# Design review: an antibody Fv against a bacterial S4 domain

Target, an RNA-binding S4 domain-containing protein from a Bacillota bacterium: MTERVTEVKITTDSIALDQFLKWARVVPSGGMAKQLIQAGQVLVNGRCETKRSRRLTVGDEVEVRGLGRFYLGK

Starting Fv: VH: QVQLVQSGAEVKKPGASVKLSCKASGFIPANLVISWVRQAPGQGLEWMGEILLSKGITNYAQKFQGRVTITADTSTSTAYMELSSLRSEDTAVYYCARLIFGDPEGGVLIATSYFDSWGQGTLVTVSS VL: DIQMTQSPSSLSASVGDKVTITCHASQGIDNYLAWYQQKPGKAPKPLIYAASNLQSGVPSRFSGGGSGADYTLTISSLQPEDFATYYCQQSYDDPLTFGQGTKVEIK

Structure prediction before any mutation:
């Protein structure tokens, strides 16, 4: 049902997880990104991540529970 | 399209609390974000906070932190805003509004946010 | 917080006039700007998003421009239904903030 993975292209070598969620428009703001991450709603490469500053690079996969899966591309 | 219907006007005394509702109908997206925005008589618009309805995740303006509580009932697609310790300067029309965000074009995102749908407004009068 | 300052606070104009309203942000906001129209007793209505994109159903006499910290709303030929208060709003950073409004009145 939620098997679709959306590619999100980044223009930098890396991006912080909270910046990525805002960049990908998963959330409208950094404040909401913070709340979502700290509530355990975000997985990076299949593992729950609660650190908003987690660095992501091309090839990483981010899942937000109930909202979708996102793949970092170029 | 999302349509937003708010609860009716309220008259309160200073020190009381008020809880307003905002029911969403129509096509309810999984990423529905509702904000509360107020407008004092003859004044401009002031953003109070927002909720991601499906998750109950909130973000409040610092000015209202500690006095405002935004909640949701996903079974009825309804957001609620409770404002406590009311003062006369809290007299205002309180709007709920749906925040559009996200990029329908995919890939490279142009981040924009704006309020495409507004409730009719709820007047809260705080008088001694 | 990002402060949004509109100019002018009010103006009087005649039908057919070109009207320009400015909005100054206290920092650059990278086109994260929307414009709203509000008539008395009504909720605001979106006009423009992302600084220059016209909302569906908004007449083409409305246009938006600018960049960085300075933005404009232009009504090329004012119509009777355009007498209202106009607000800008930034979405670059939270909290979302609005300009103080510009009231456009009949001359």
């Amino acid at each position: 049902m939620t098997e679709r993975v959306t590619e999100v292209k980044i223009t930098t070598d890396s991006i912080a997880l909270d910046q990525f969620l805002k960049w990908a428009r998963v959330v409208p703001s950094g404040g909401m990104a913070k709340q979502l991450i700290q509530a355990g709603q975000v997985l990076v490469n299949g593992r729950c991540e609660t650190k908003r500053s987690r660095r992501l690079t091309v090839g990483d996969e981010v899942e937000v529970r109930g909202l979708g899966r996102f793949y970092l591309g170029k | 399209q999302v349509q937003l219907v708010q609860s009716g006007a309220e008259v309160k005394k200073p020190g009381a609390s008020v809880k307003l509702s905002c029911k969403a109908s129509g096509f309810i997206p999984a990423n529905l974000v509702i904000s509360w925005v107020r407008q004092a008589p003859g004044q401009g618009l002031e953003w109070m906070g927002e909720i991601l309805l499906s998750k109950g995740i909130t973000n409040y303006a610092q000015k209202f932190q500690g006095r405002v509580t935004i909640t949701a009932d996903t079974s009825t697609s309804t957001a609620y805003m409770e404002l406590s310790s009311l003062r006369s300067e809290d007299t205002a029309v309180y709007y709920c509004a749906r925040l559009i965000f996200g990029d329908p074009e995919g890939g490279v995102l142009i981040a924009t946010s704006y309020f495409d749908s507004w409730g009719q407004g709820t007047l809260v009068t705080v008088s001694s | 917080d990002i402060q949004m300052t509109q100019s002018p606070s009010s103006l009087s104009a005649s039908v057919g006039d070109k009207v320009t309203i400015t909005c100054h942000a206290s920092q650059g906001i990278d086109n994260y700007l929307a414009w709203y129209q509000q008539k008395p007793g009504k909720a605001p209505k979106p006009l423009i998003y992302a600084a220059s994109n016209l909302q569906s159903g908004v007449p083409s006499r409305f246009s938006g421009g600018g960049s960085g910290a300075d933005y404009t709303l232009t009504i090329s030929s004012l119509q009777p239904e355009d007498f209202a208060t106009y607000y800008c709003q930034q979405s670059y950073d939270d909290p979302l903030t609005f300009g103080q409004g510009t009231k456009v009145e009949i001359k």

The site comprises a target loop from Arg25 to Ser29, the helices on either side, and an edge formed by Gln41, Arg65, Gly66 and Leu67. Binder residues are marked HC (heavy chain) or LC (light chain), and unmarked residues belong to the target. Numbering is sequential along each chain.

All structures and binding effects here are computational calls, with nothing measured. Each round mutates the baseline, meaning the best design so far.

## Round 1

HC p.Ile57Pro changes a CDR-H2 residue resting on Gln35 and Leu36, while LC p.Asp94Ser changes a CDR-L3 contact with Ser29. The variant is predicted to bind more weakly than the baseline.

HC Pro57 keeps both contacts and adds Met32, but LC Ser94 only grazes Ser29, and HC Lys55 stops packing against Gln41. These losses may outweigh a new hydrogen bond from the HC Thr58 backbone to Gln35.

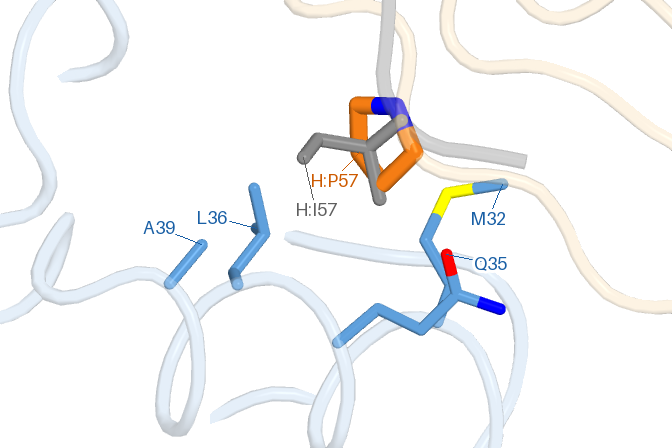
HC p.Ile57Pro beside Met32, Gln35, Leu36 and Ala39, with the old side chain gray, the new one orange and target residues blue. Only one of the repeated predictions is pictured each time, with dashes for its possible hydrogen bonds; a bond that most other predictions lack is treated as absent in the text.

## Round 2

HC p.Ser54Asn and HC p.Gly102Asp alter residues that merely brush Leu67 and Arg25, respectively. Predicted binding is about level with the baseline.

HC Asn54 has no lasting contact, and HC Asp102 forms no salt bridge despite its opposite charge to Arg25. The HC Phe101 backbone gains a hydrogen bond to that arginine, apparently to little effect.

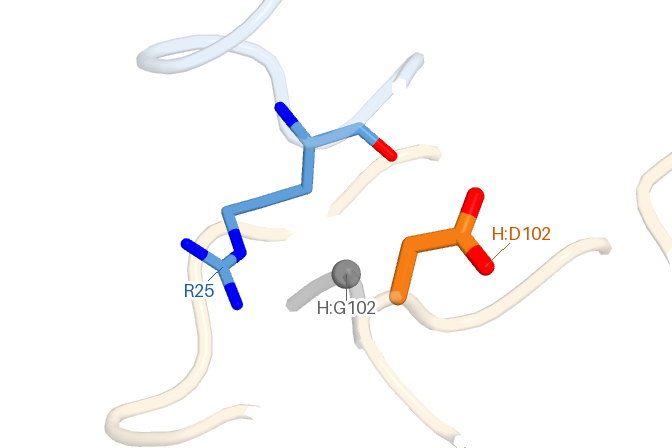
HC p.Gly102Asp near Arg25.

## Round 3

HC p.Ile57Thr puts a polar group at the contact with Gln35 and Leu36. HC p.Phe101Tyr adds a hydroxyl to the CDR-H3 ring covering Arg25 through Pro28. Introducing the pair sharply lowers predicted affinity.

No reliable pose emerges. Both mutations bring polarity into nonpolar packing, which could be costly, but their effects cannot be separated.

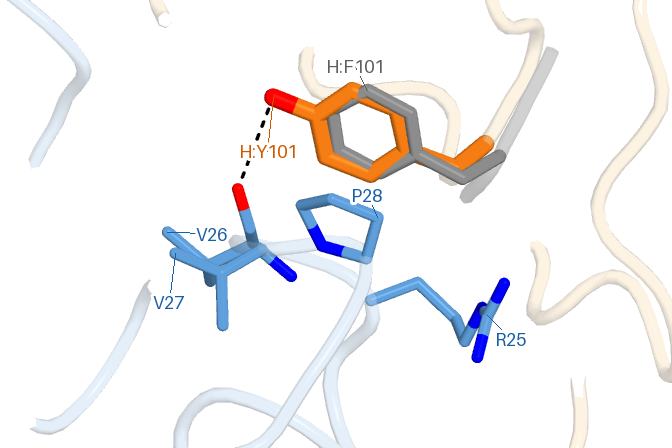
HC p.Phe101Tyr with Arg25, Val26, Val27 and Pro28.

## Round 4

HC p.Leu52Gly removes a side chain lying against Met32, and HC p.Leu109Lys replaces one lying against Arg25. Following these mutations, modelled binding is greatly reduced.

The Fv cannot be placed with confidence. Glycine may leave a cavity over Met32, and lysine may repel Arg25.

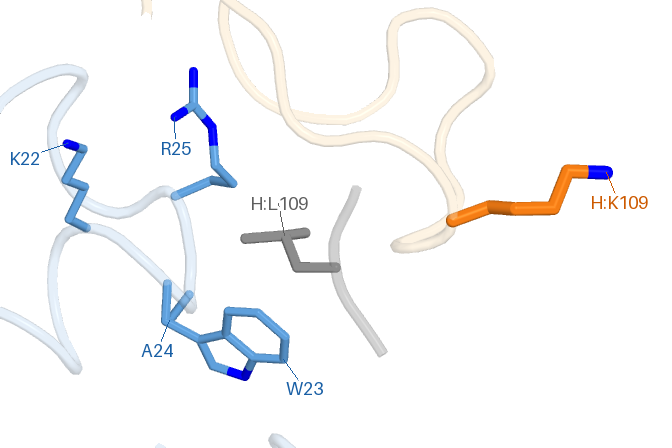
HC p.Leu109Lys, overlaid on the baseline pose, near Lys22, Trp23, Ala24 and Arg25.

## Round 5

HC p.Ser54Gly, HC p.Ile57Pro and HC p.Leu109Val affect, in turn, a faint touch on Leu67, packing on Gln35 and Leu36, and packing on Arg25. The computed effect on binding is strongly unfavorable.

The binding mode is unresolved. The same proline accompanies a smaller loss in round 1, so the other mutations probably contribute here.

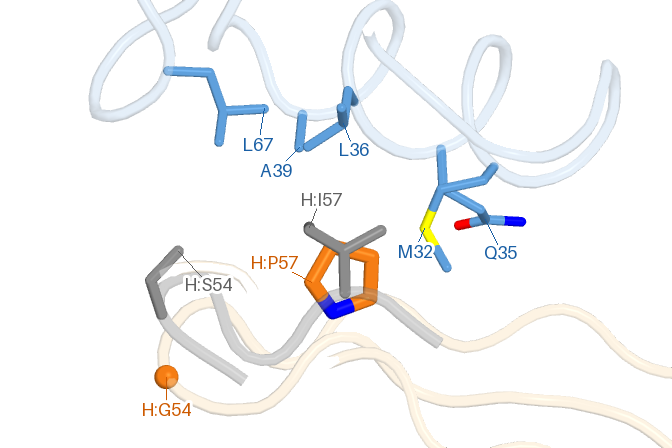
HC p.Ile57Pro and HC p.Ser54Gly with Met32, Gln35, Leu36, Ala39 and Leu67.

## Round 6

HC p.Leu99Gly removes a side chain touching Pro28, HC p.Ser113Asp replaces a hydrogen-bond partner of Arg25, and LC p.Asp94Met changes the contact with Ser29. This variant is expected to bind far more weakly than the baseline.

With no dependable pose, the cause is unclear. An acid near Arg25 is evidently not enough to carry this combination.

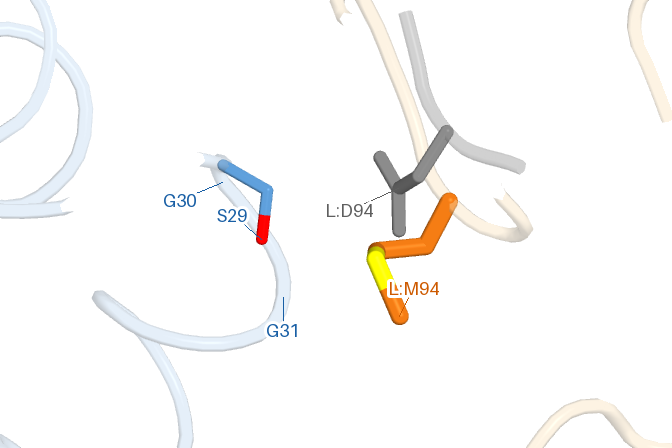
LC p.Asp94Met beside Ser29, Gly30 and Gly31.

## Round 7

HC p.Phe101Leu replaces the ring over the target loop. HC p.Gly102Asn and HC p.Ser113Arg alter a slight contact and a hydrogen bond with Arg25, respectively. Predicted binding is far down on the baseline.

The complex has no convincing arrangement. Leucine offers less flat surface than phenylalanine, and arginine adds bulk and positive charge near Arg25; either could hurt.

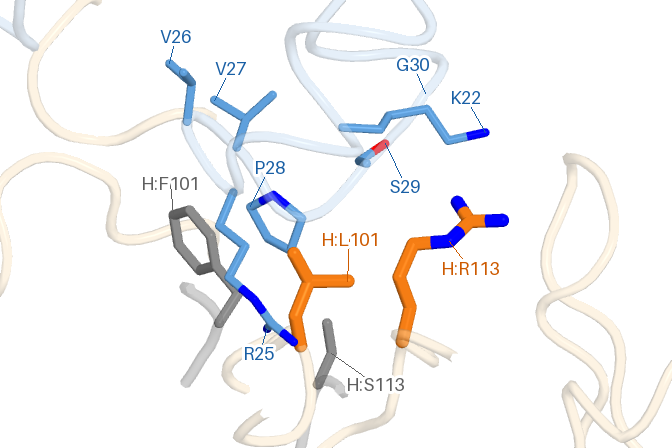
HC p.Phe101Leu and HC p.Ser113Arg with Lys22 and the stretch from Arg25 to Gly30.

## Round 8

HC p.Ser54Ala alters the light touch on Leu67, and HC p.Leu99Ser shortens a side chain packed against Pro28. Introducing both leaves predicted affinity roughly unchanged.

HC Ala54 makes no steady contact, and HC Ser99 scarcely reaches Pro28. That leucine's packing seems dispensable, so its loss alone is unlikely to explain round 6.

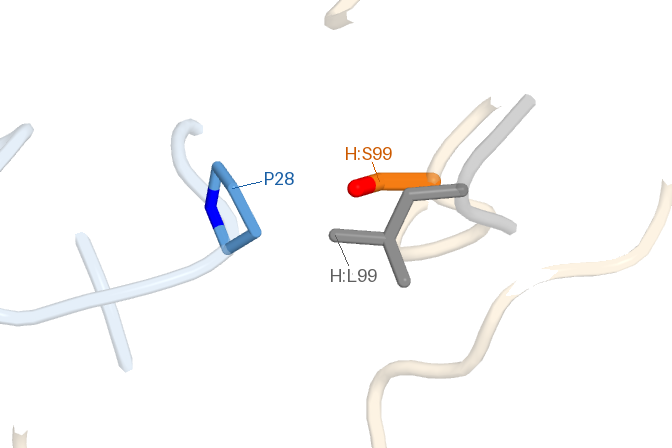
HC p.Leu99Ser next to Pro28.

## Round 9

HC p.Gly107Trp and HC p.Val108Gln change CDR-H3 residues without stable target contacts, while HC p.Ser113Trp replaces the serine bonded to Arg25. After these mutations, modelled binding is much reduced.

No trustworthy pose is found. Two tryptophans in place of tiny residues could crowd the interface or reshape CDR-H3.

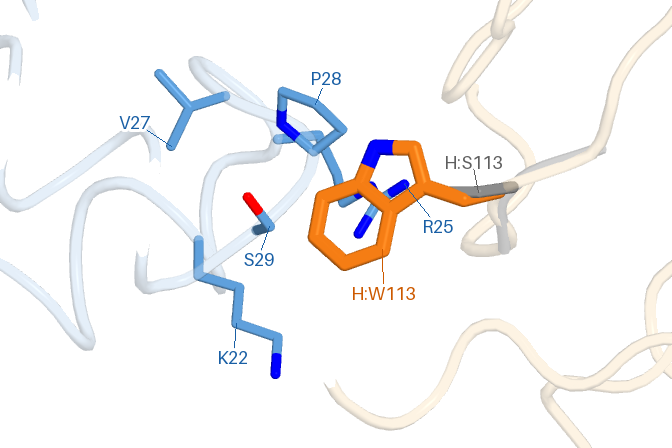
HC p.Ser113Trp, overlaid on the baseline pose, with Lys22, Arg25, Val27, Pro28 and Ser29.

## Round 10

HC p.Lys55Leu replaces a CDR-H2 lysine that packs against Gln41 and hydrogen-bonds to both it and the Arg65 backbone. HC p.Ile110Thr changes a CDR-H3 residue with no steady contact. The computed effect on binding is strongly favorable, and this variant becomes the baseline.

HC Leu55 only skims Leu36, Gln41 and Arg65, and HC Thr110 brushes Arg25, so the contacts do not explain the gain. Removing a positive charge near Arg65 may help, though neither mutation is tested alone.

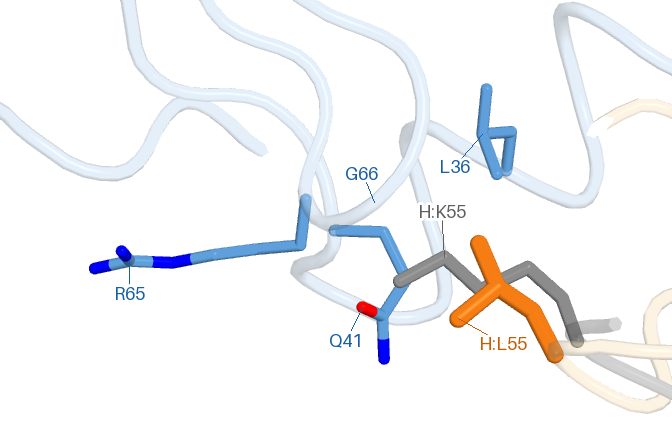
HC p.Lys55Leu with Leu36, Gln41, Arg65 and Gly66.

## Round 11

HC p.Ile57Leu moves the branch point of the side chain on Gln35 and Leu36. HC p.Asn59His replaces a residue that hydrogen-bonds to Ser29 and lies against Gly31 and Met32. The variant is predicted to bind much more weakly than the baseline.

HC Leu57 keeps its contacts, but HC His59 retains only Gly31. Also lost are the hydrogen bonds from HC Glu50 to Ser29 and from LC Tyr92 to Lys22, along with HC Val33 packing on Pro28. The bulkier histidine may disturb the seating around Ser29.

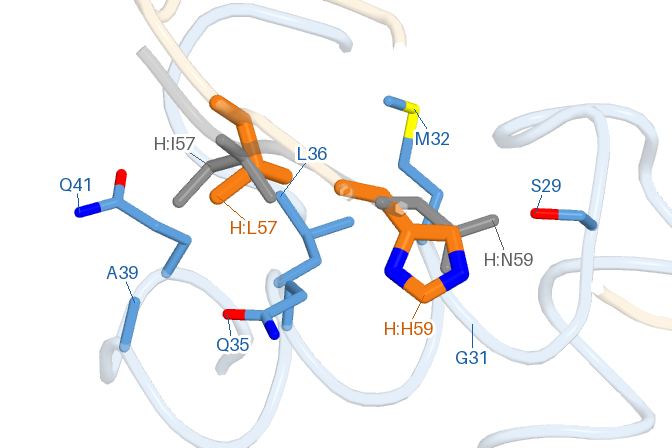
HC p.Ile57Leu and HC p.Asn59His with Ser29, Gly31, Met32, Gln35 and Leu36.

## Round 12

HC p.Ala30Lys changes a CDR-H1 residue just touching Gly66 and Leu67, and HC p.Asp103Glu lengthens an acid with no stable contact. HC p.Leu109Asn replaces a side chain now packed on Ala24 and Arg25. Predicted binding is up, and all three mutations join the baseline.

The new residues do little directly: HC Lys30 still grazes the same pair, HC Glu103 stays free, and HC Asn109 brushes Trp23. The pose shifts, however. HC Asn31 bonds to the Val26 backbone, and HC Leu52 adds Val27 and Leu36. HC Ile57 gives up Leu36, and HC Asn59 leaves Ser29 and Met32. The gain plausibly comes from this reseating.

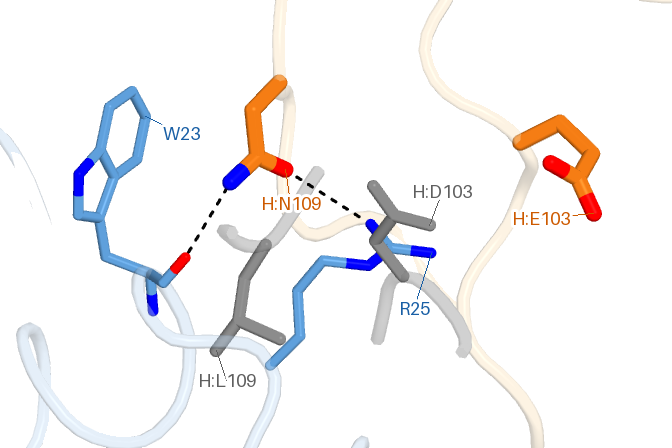
HC p.Leu109Asn and HC p.Asp103Glu with Trp23 and Arg25, the previous binder overlaid on the new pose.

## Round 13

HC p.Leu52Met replaces the leucine spanning Val27, Met32 and Leu36, while HC p.Phe101Trp enlarges the ring on Arg25, Val27 and Pro28. Introducing them greatly lowers predicted affinity.

HC Trp101 keeps those partners, but HC Met52 holds only Met32. Despite new contacts elsewhere, the hydrogen bonds from HC Asn31 to Val26 and from HC Asn59 to Gln35 disappear. Shape seems to matter as well as hydrophobicity.

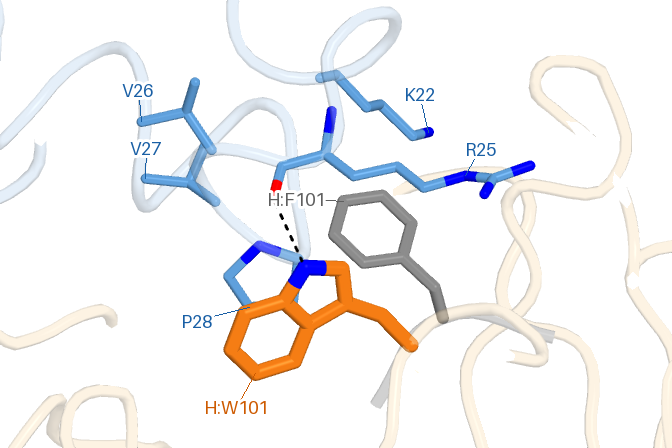
HC p.Phe101Trp with Lys22, Arg25, Val26, Val27 and Pro28.

## Round 14

HC p.Phe101Ser removes the ring from Arg25, Val27 and Pro28. HC p.Thr110Ile, a reversion, and HC p.Tyr114Pro change residues without steady contacts. Following these mutations, modelled binding falls steeply.

HC Ser101 reaches only Pro28, the other two remain out of contact, and HC Leu52 loses Val27. The missing ring is a likely cause, though the proline or the reversion could also contribute.

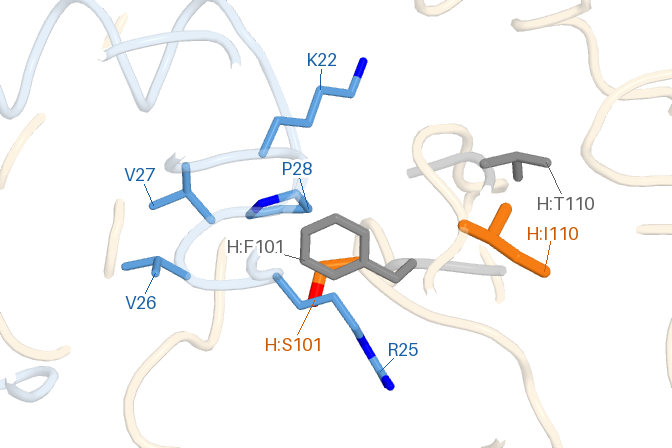
HC p.Phe101Ser and HC p.Thr110Ile with Lys22 and Arg25 through Pro28.

## Round 15

HC p.Val33Asn makes a CDR-H1 contact with Pro28 polar, and HC p.Ile57Val trims the side chain on Met32 and Gln35. The computed effect on binding is unfavorable.

Both positions keep their partners, and HC Val57 adds Leu36, so the contacts offer no clear explanation. Burying an amide against proline may carry a cost.

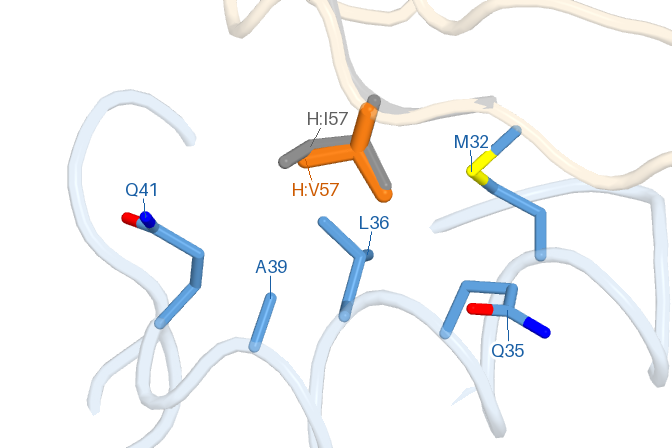
HC p.Ile57Val with Met32, Gln35, Leu36, Ala39 and Gln41.

## Round 16

HC p.Leu52Ser shrinks the residue covering Val27, Met32 and Leu36. LC p.Ser91Asn changes a CDR-L3 residue whose backbone bonds to Lys22. The variant is expected to bind more weakly than the baseline.

LC Asn91 keeps that bond and adds one to the Pro28 backbone. HC Ser52 touches only Met32, and HC Asn31 loses its bond to Val26. Nearby residues pick up contacts, but apparently cannot replace the leucine.

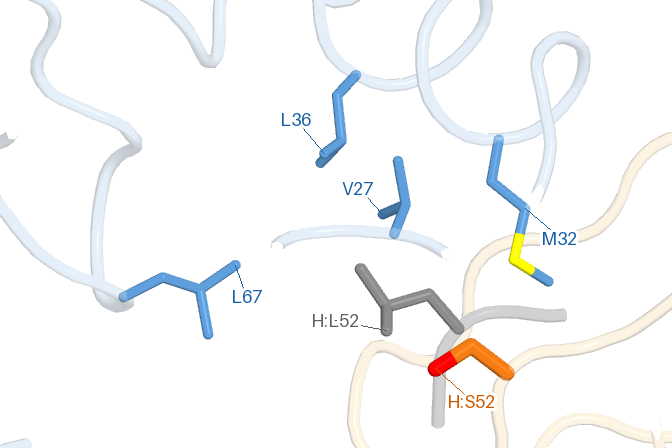
HC p.Leu52Ser with Val27, Met32, Leu36 and Leu67.

## Round 17

HC p.Leu52Val shortens the side chain on Val27, Met32 and Leu36, and HC p.Ile57His puts a ring at the contact with Met32 and Gln35. Predicted binding is well down on the baseline.

The pose moves, leaving HC Val52 on Met32 alone and HC His57 on Leu36 and Gln41. HC Asn59 trades Gln35 for Ser29, HC Ser113 bonds to Arg25 again, and HC Asn31 releases Val26. Poorer coverage of the hydrophobic patch probably contributes.

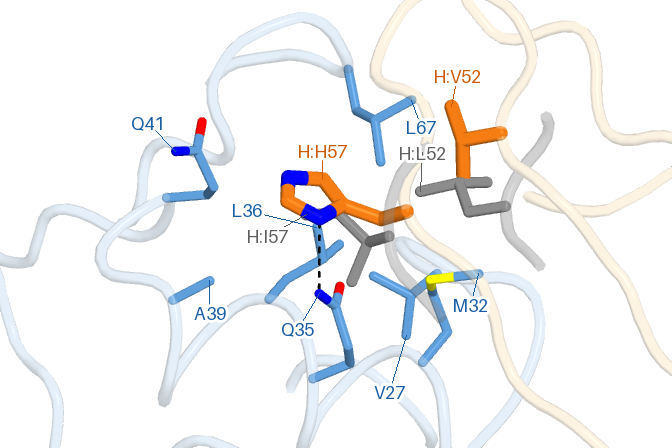
HC p.Ile57His and HC p.Leu52Val with Val27, Met32, Gln35, Leu36 and Gln41.

## The final design and what the target favors

The best design is the round 12 variant, carrying HC p.Ala30Lys, HC p.Lys55Leu, HC p.Asp103Glu, HC p.Leu109Asn and HC p.Ile110Thr. Its interface is confidently modelled, and its predicted binding is far stronger than that of the starting Fv.

Final sequence: VH: QVQLVQSGAEVKKPGASVKLSCKASGFIPKNLVISWVRQAPGQGLEWMGEILLSLGITNYAQKFQGRVTITADTSTSTAYMELSSLRSEDTAVYYCARLIFGEPEGGVNTATSYFDSWGQGTLVTVSS VL: DIQMTQSPSSLSASVGDKVTITCHASQGIDNYLAWYQQKPGKAPKPLIYAASNLQSGVPSRFSGGGSGADYTLTISSLQPEDFATYYCQQSYDDPLTFGQGTKVEIK

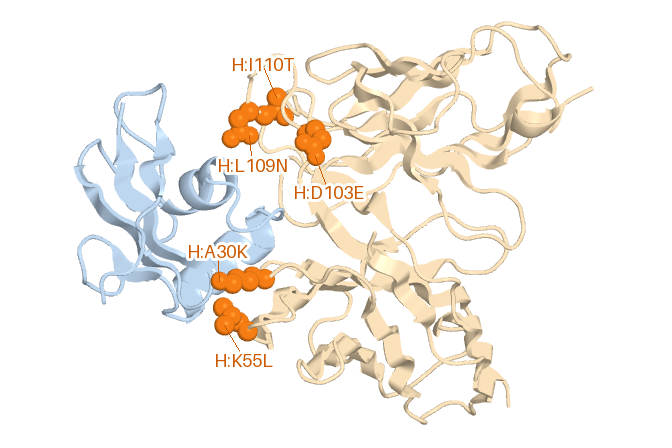
The final complex, with the target pale blue, the binder pale orange and side chains that differ from the start as orange spheres.

The predictions favor closely fitted nonpolar side chains over Val27, Pro28, Met32 and Leu36. HC Phe101 covers the target loop, HC Leu52 bridges loop and helix, and HC Ile57 lies on Met32 and Gln35. Every variant replacing one of these three fares worse, although always with other mutations present. HC Val33 adds a small nonpolar contact with Pro28, whereas HC Leu99 tolerates serine in the starting design.

Around this core, the modelled interface uses compact polar groups: HC Asn31 to the Val26 backbone, HC Glu50 to Ser29, HC Asn59 to Gln35, and HC Ser113 to the Pro28 backbone. The backbones of HC Gly102 and LC Ser91 bond to Arg25 and Lys22, respectively, and LC Asp94 forms a salt bridge with Lys34.

The predicted gains come from combined changes at the rim, including a neutral HC 55 and small, uncharged polar residues at HC 109 and HC 110. The predictions argue against resizing the core side chains, putting bulk or charge at HC 113, or adding positive charge beside Arg25.